Nanobody mutations against a PqqD family protein

The target is a bacterial protein of the PqqD family, or possibly one domain of it. The binder is a nanobody, and its site is a mostly helical surface where acidic side chains lie beside a hydrophobic patch.

Target sequence: MKEIVLSDGRKAVIKEGKGRDLFWAFENATTQNEIIKMLVIRLVEIEGKPITEDELEDLPISDTINLLNEVGRLISPLSVQRPSSQ

Starting nanobody: QVQLQESGGGLVQAGGSLRLSCAASGTIISLLRMGWYRQAPGKQREWVAGIRGTGSTKYADFVKGRFTISRDNAKNTVFLQMNSLKPEDTAVYYCNRLRGGGGEGVGPWGKGTQVTVSS

Structure prediction before any mutation:
């Protein structure tokens, strides 16, 4: 479970989740690029409420990127292990 | 897998009313944008109404004021209340997830439910 502060000061909580959350994201994504977005919807709460698709899409781009990156780290340890390009 | 089951269509006299239902499984409609679409024979499928995760609603110009989209999150079901029906509303009605700002749904599509409005 990880906590970040959005640019407007609201708290976002990223749950660790379970395999069923990942499979839900696979089932509900229409493209491979959408998989992480759908997983964010399953794992992220803002101020204790699940984030909706619209809310995620309407965040400032830096906040959306931050959430996508944090959730991506949960399912792609190799991406976290390749900081040499960063 | 995502499955959408539309129901509630039928034959109705002009000026009448119908209430359509869309039972969803494999997805969580309270987190997503959902909508109703319709397709008349020989025509492209067109957007009718949408509801956001927040509960806010939007309607195509041709149906605004006559139709009301709603949902029951506990039943994972979206509804379309159709009043003051006209013969031009005759179509197969489908529910689906919306892209942001409307347009075609993202699939998969259900079988739809036929609405036939007699003059």
């Amino acid at each position: 479970m990880k906590e970040i502060v959005l640019s407007d000061g609201r708290k976002a909580v990223i749950k660790e989740g379970k395999g069923r959350d990942l499979f839900w994201a696979f089932e509900n994504a229409t493209t491979q690029n959408e998989i992480i977005k759908m997983l964010v919807i399953r794992l992220v709460e803002i101020e204790g409420k699940p984030i909706t698709e619209d809310e995620l899409e309407d965040l400032p781009i830096s906040d959306t990127i931050n959430l996508l990156n944090e959730v991506g780290r949960l399912i792609s340890p190799l991406s976290v292990q390749r900081p040499s390009s960063q | 897998q995502v499955q959408l089951q539309e129901s509630g269509g039928g034959l109705v006299q002009a000026g009448g009313s119908l209430r359509l239902s869309c039972a969803a499984s494999g997805t969580i409609i309270s987190l997503l944008r959902m909508g109703w679409y319709r397709q008349a024979p020989g025509k492209q499928r067109e957007w009718v109404a949408g509801i956001r995760g927040t509960g806010s609603t939007k309607y195509a110009d041709f149906v605004k004021g006559r139709f009301t989209i709603s949902r029951d999150n506990a039943k994972n079901t979206v509804f379309l209340q159709m009043n003051s029906l006209k013969p031009e509303d005759t179509a197969v009605y489908y529910c689906n997830r919306l892209r942001g700002g409307g347009g075609e749904g993202v699939g998969p599509w259900g079988k739809g439910t036929q609405v036939t409005v007699s003059s």

All structures and outcomes here are model predictions, not experimental results. Residues are numbered sequentially along each chain, not by an antibody scheme. Mutations are always in the binder, and each variant is compared with the parent, the best design so far.

1. R33G and G53K alter CDR1 and CDR2. Binder R33 forms salt bridges with target E53, D54 and E57, while G53 only grazes target T52 and D54. Is this variant predicted to bind more strongly? Result: no, it is predicted to bind far more weakly. No reliable pose emerges. Removing an arginine from an acidic cluster is a likely cause, though the lysine may also fit poorly.

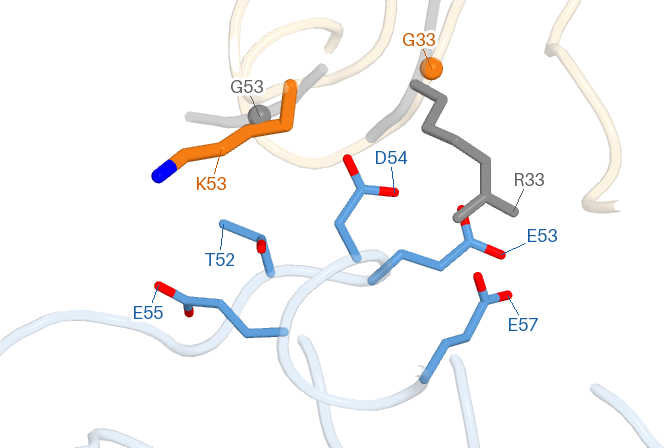
R33G and G53K near target T52, E53, D54, E55 and E57, with old side chains gray, new ones orange and target residues blue. Here and below, any dashes link polar atoms that lie close in one sampled model; some don't hold up in repeat predictions, and the text doesn't count them.

2. I28Y replaces a CDR1 residue resting on target W24 and R42, and R52S removes a CDR2 arginine paired with target D54. Does predicted affinity rise or fall? Result: it falls. Y28 keeps the same partners, and binder S52 and T54 hydrogen-bond to target D54, but binder R33 loses its salt bridge to target E53. Neutral hydrogen bonds may be a poor exchange for charge pairs here.

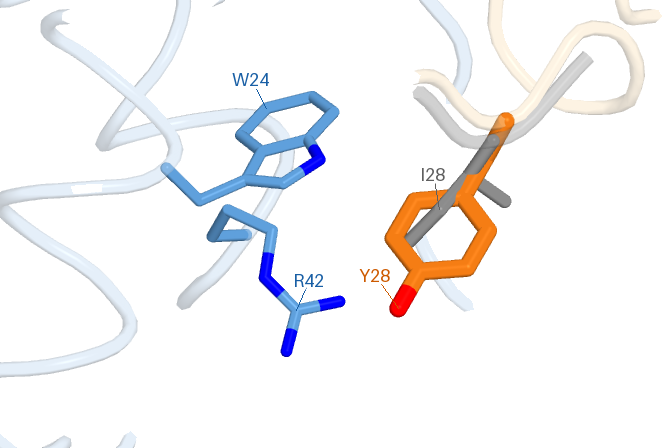
I28Y beside target W24 and R42.

3. G26F, I28V and R33S all lie in CDR1. The G26 backbone hydrogen-bonds to target N28, I28 contacts target W24 and R42, and R33 pairs with the three acids. Is the prediction a gain, a loss or a wash? Result: a loss. F26 lies against target W24, E27 and N28, but V28 hardly reaches its partners and S33 keeps only a backbone bond to target E53. Binder T27 also lets go of target N28. The added packing apparently cannot repay these losses.

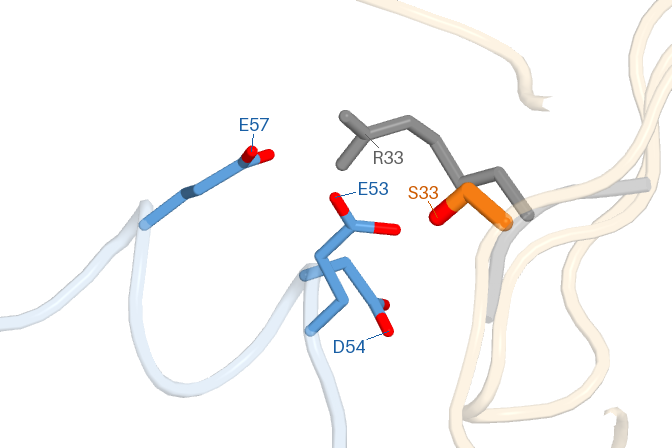
R33S beside target E53, D54 and E57.

4. L32F enlarges a CDR1 residue that contacts target E53, and G103R changes a CDR3 position with no lasting contact. Is the pair expected to improve or spoil binding? Result: it is expected to improve it, and this variant becomes the parent. F32 reaches target W24 and M38 as well as E53, and binder V2 settles against target N28, although binder I28 leaves target R42. R103 finds no steady partner. The ring probably fills the hydrophobic patch better than leucine, though a contribution from the added charge cannot be excluded.

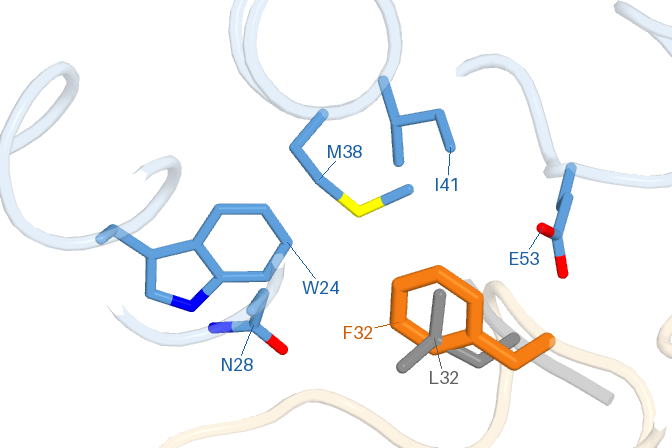
L32F among target W24, N28, M38, I41 and E53.

5. F32N replaces the ring lying on target W24, M38 and E53, and R97L replaces a CDR3 arginine that hydrogen-bonds to the backbone of target N28. Is this variant predicted to retain less affinity than the parent? Result: yes, far less. It has no dependable pose. A small polar residue now faces a greasy patch, and leucine's side chain cannot donate a hydrogen bond, so either mutation could be responsible.

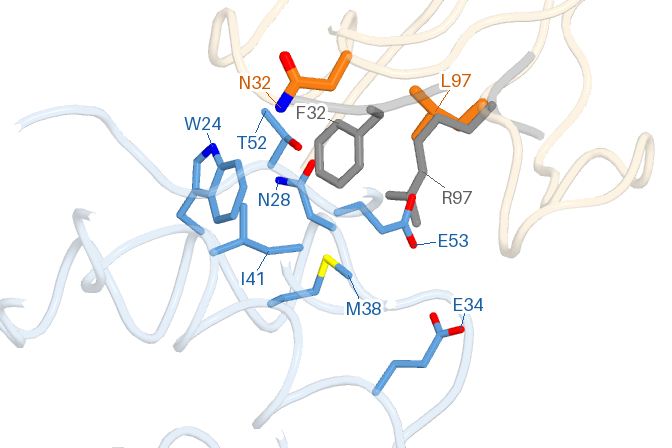
F32N and R97L laid onto the parent's pose, near target W24, N28, E34, M38, I41, T52 and E53.

6. S30P changes a CDR1 residue that brushes target T52, and R33E reverses the charge facing target E53, D54 and E57. For predicted binding, is this an upgrade or a downgrade? Result: a large downgrade. P30 still only brushes target T52, and E33 scarcely reaches target D54. New contacts form elsewhere, but binder V106 leaves target T30. Repulsion between the glutamate and the acidic cluster is the likeliest reason.

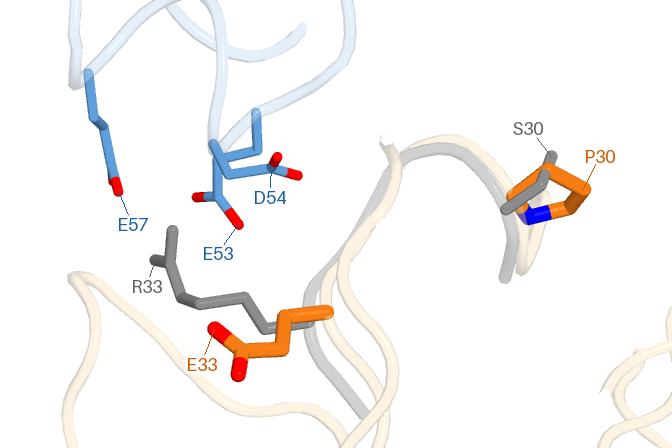
R33E and S30P, shown with target E53, D54 and E57.

7. F32Y adds a hydroxyl to the ring on target W24, M38 and E53, and R33Y replaces the neighbouring arginine that bridges the acids. Is stronger binding predicted? Result: no, much weaker binding. The model cannot place this variant with confidence. Tyrosine offers the acids no positive charge, and a hydroxyl at binder position 32 may be awkward to bury.

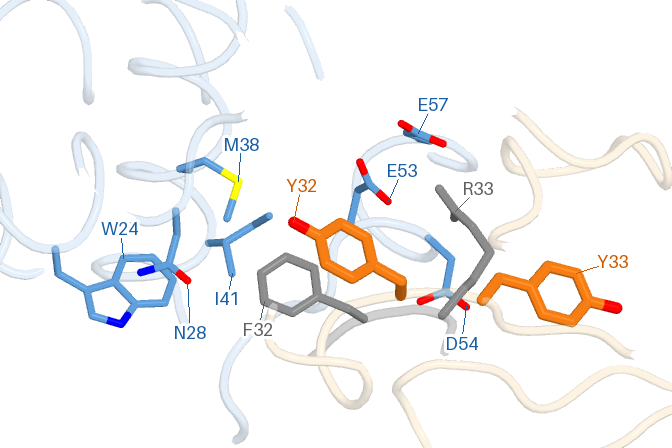
F32Y and R33Y near target W24, N28, M38, I41, E53, D54 and E57.

8. L31F enlarges a CDR1 residue that contacts target W24 and I41 and shares a backbone hydrogen bond with target E53. R33I puts a hydrophobic group in place of the salt-bridging arginine. Does the variant gain or lose predicted affinity? Result: it loses a great deal. F31 keeps the leucine's contacts and adds target R42, whereas I33 merely leans on target D54, and binder V2 leaves target N28. The missing salt bridges seem a likelier cause than the new ring.

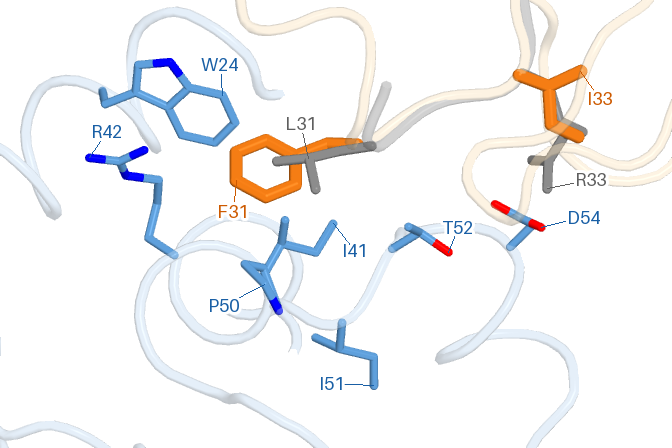
L31F and R33I near target W24, I41, R42, P50, I51, T52 and D54.

9. T27Y and R97H change two binder residues that hydrogen-bond to target N28, the arginine by way of the target's backbone. Is the computed outcome a gain, a loss or a wash? Result: a heavy loss. No convincing pose is found. Tyrosine is much bulkier than threonine, and histidine is shorter than arginine and mostly neutral, so both bonds may be disrupted.

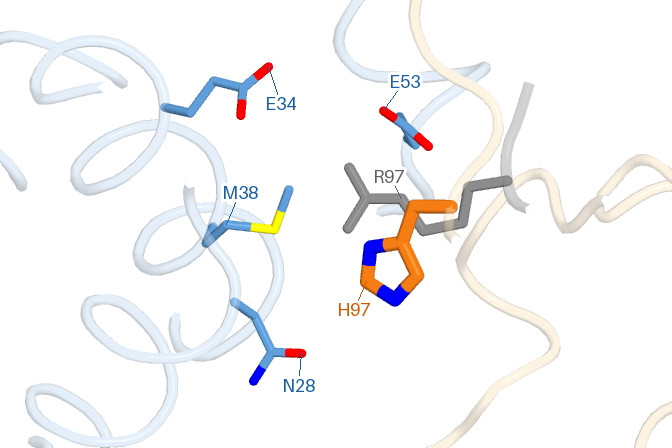
R97H near target N28, E34, M38 and E53.

10. S30K adds a positive charge where serine skims target T52, and R33T removes the one facing target E53, D54 and E57. Should these mutations improve or spoil modelled binding? Result: they spoil it. T33 hydrogen-bonds to target D54 and binder R99 pairs with target E34, but K30 only skims target T52. A nearby lysine apparently cannot stand in for an arginine that reaches the acids.

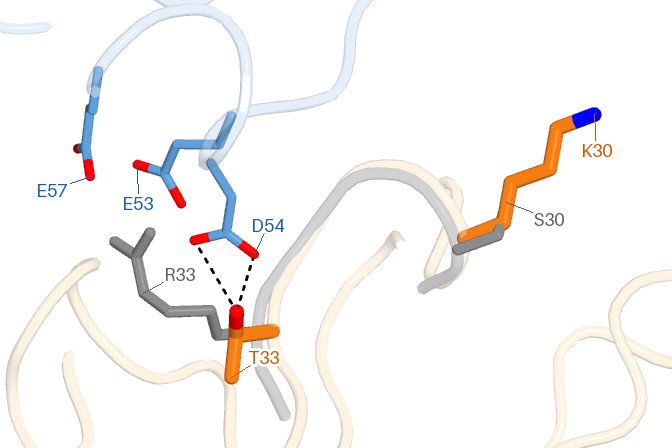
R33T and S30K, shown with target E53, D54 and E57.

11. L98V, G100S and V106D lie in CDR3. L98 and G100 have only glancing contact with target E53 and E57 respectively, and V106 rests on target T30. Is less affinity predicted than for the parent? Result: no, more, and this variant becomes the parent. V98 has no steady contact, S100 hydrogen-bonds to target E57, and D106 bonds to target T30 through both backbone and side chain. These bonds plausibly outweigh the aspartate's closeness to the like charges of target E34 and E53, though no single mutation can take the credit.

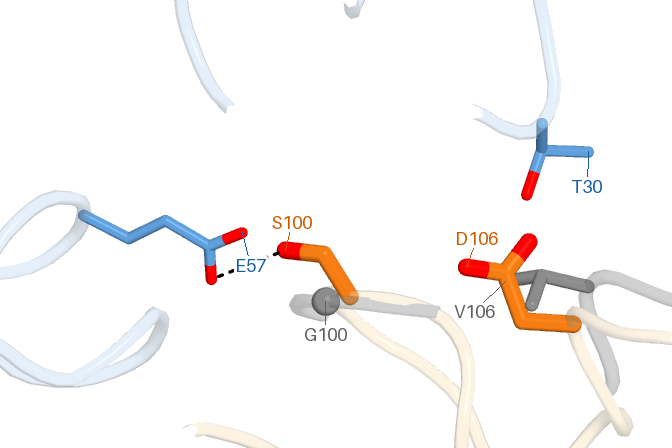
V106D and G100S beside target T30 and E57.

12. L31I reshapes the residue that contacts target W24 and I41 and bonds to the E53 backbone. F32Y adds a hydroxyl to the ring on target W24, M38 and E53. Is this a predicted upgrade or downgrade? Result: a steep downgrade. The variant has no trustworthy pose, even with binder R33 intact. Both mutations are conservative, which suggests that the patch demands a close fit from at least one of these positions.

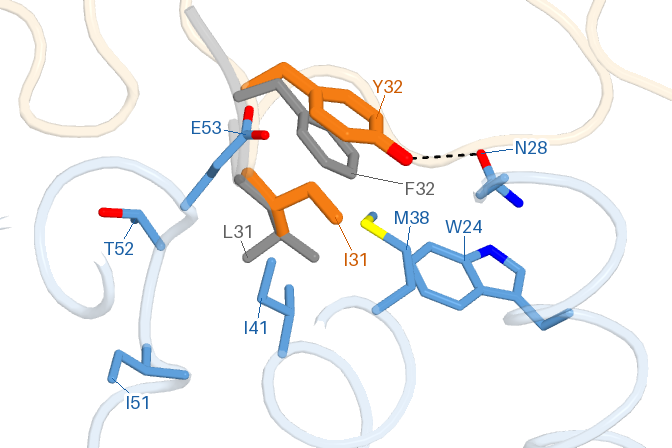
L31I and F32Y near target W24, N28, M38, I41, I51, T52 and E53.

13. T27L replaces the threonine bonded to target N28, and D106N neutralizes the aspartate bonded to target T30 near E34 and E53. Is the variant expected to bind more strongly? Result: no, far more weakly. L27 barely meets target N28, and N106 keeps the side-chain bond to target T30 but not the backbone one. Binder R97 now contacts target M38 and sits near the like charge of target K37. The lost hydrogen bonds may matter, but the contacts do not fully explain so large a drop.

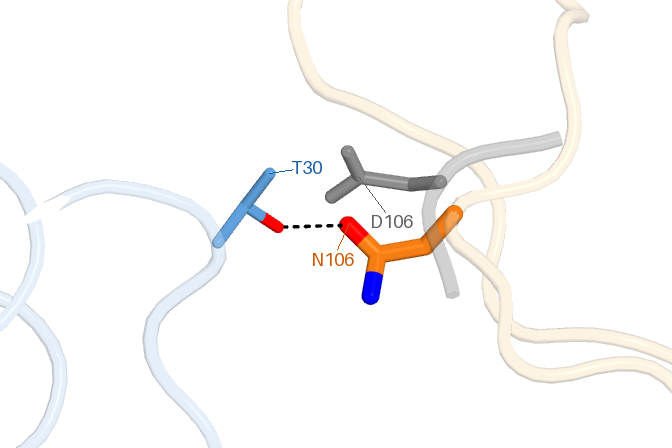
D106N beside target T30.

14. F32W enlarges the ring on target W24, M38 and E53, and R52E reverses the charge paired with target D54. Does computed affinity go up or down? Result: sharply down. No pose is predicted with confidence. Glutamate would be expected to repel target D54, and tryptophan may be too large for the patch.

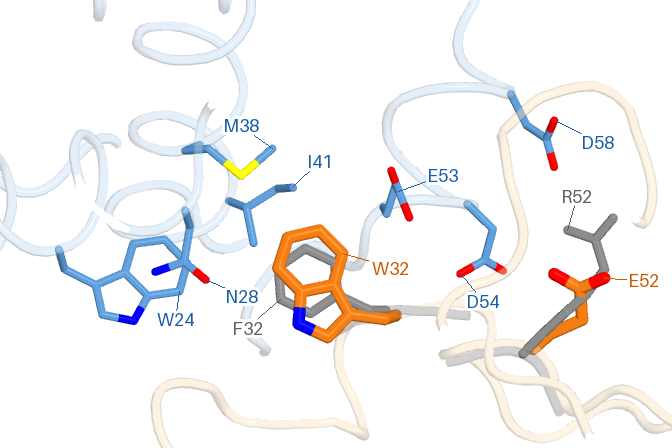
F32W and R52E near target W24, N28, M38, I41, E53, D54 and D58.

15. G53S and T54S lie in CDR2, where G53 grazes target T52 and D54 and binder T54 has no lasting contact. Is a gain, a loss or a wash predicted? Result: a gain, and this variant becomes the parent. S53 nestles against target T52, while S54 remains unengaged. Binder R52 stops packing against target D54 but keeps its salt bridge. The serine at 53 may fill a small gap, although the two mutations are not tested separately.

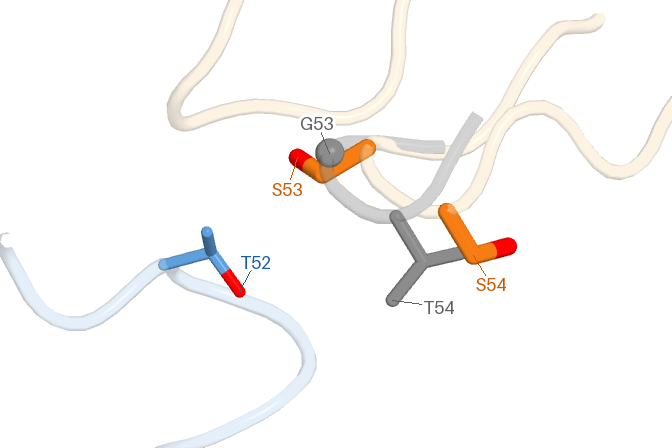
G53S and T54S near target T52.

16. K58E in CDR2 and G102T in CDR3 change residues without steady contacts, and D106S replaces the aspartate bonded to target T30. Are they predicted to help or harm binding? Result: they harm it. E58 and T102 stay unengaged, and S106 hardly touches target T30. Binder R99 gains a salt bridge to target E34, but binder F32 loses contact with target I41, and binder R33 loses its bridge to target E53. These losses probably contribute, as may the acid added at 58.

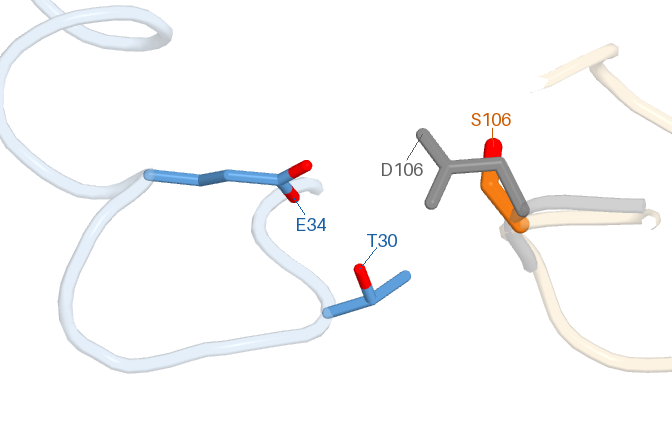
D106S near target T30 and E34.

17. S30G trims the residue brushing target T52, S100K replaces the serine bonded to target E57, and D106Y replaces the aspartate bonded to target T30. Does the variant retain less predicted affinity? Result: no, about the same, so the parent stays. G30 still brushes target T52, and K100 lies against target E57 without a salt bridge. Y106 packs against target E34, M38 and E53 and hydrogen-bonds to K37 and E53. Binder R97 gains a bond to target N28, and binder R99 engages target T30 and E34. The new contacts seem to balance those given up.

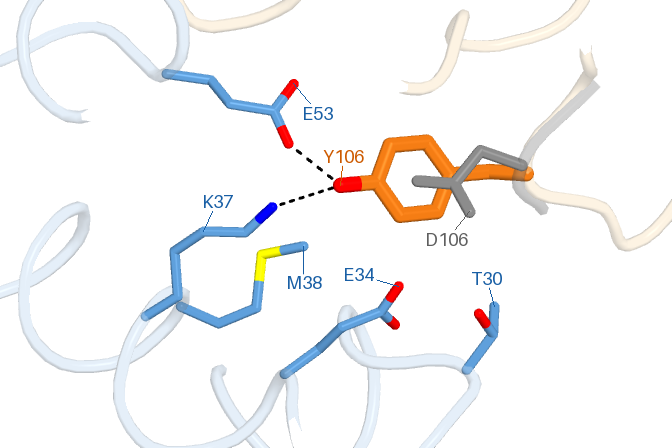
D106Y among target T30, E34, K37, M38 and E53.

The best design is variant 15, which carries L32F, G53S, T54S, L98V, G100S, G103R and V106D. It is predicted to bind far better than the starting nanobody, and its interface is modelled with confidence.

Final nanobody: QVQLQESGGGLVQAGGSLRLSCAASGTIISLFRMGWYRQAPGKQREWVAGIRSSGSTKYADFVKGRFTISRDNAKNTVFLQMNSLKPEDTAVYYCNRVRSGGREGDGPWGKGTQVTVSS

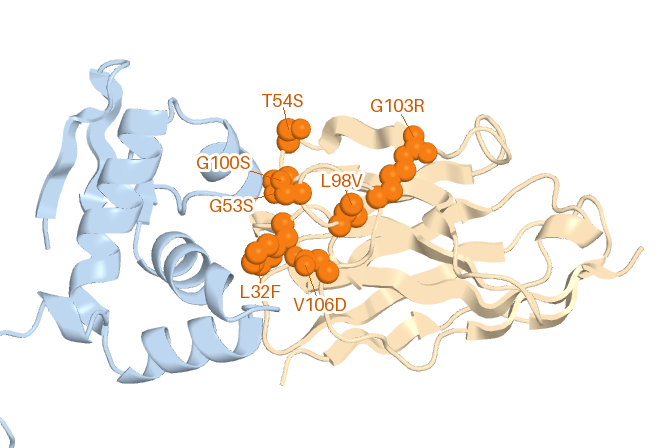
The final complex, with the target pale blue, the binder pale orange and side chains that differ from the start as orange spheres.

Because every variant combines mutations, the preferences at single positions are inferences. The predictions favor a binder that meets the acidic cluster with arginines: R33 for target E53, D54 and E57, and R52 for target D54. Every variant that replaces either one fares worse, so acidic, hydrophobic and small neutral substitutes are all best avoided.

On the hydrophobic patch of target W24, M38 and I41, the predictions favor binder L31 and F32, with the L31 backbone bonded to target E53. Asparagine, tyrosine and tryptophan at 32, and isoleucine at 31, appear only in variants without a reliable pose.

Around these, the predictions favor well-placed polar groups: binder T27, R97 and the G26 backbone for target N28, S100 for target E57, and a small serine at 53 against target T52. Binder position 106 seems to accept either an aspartate bonded to target T30 or a tyrosine reaching the nearby helices. Above all, avoid trading the salt bridges, or the hydrogen bonds to target N28, for extra bulk.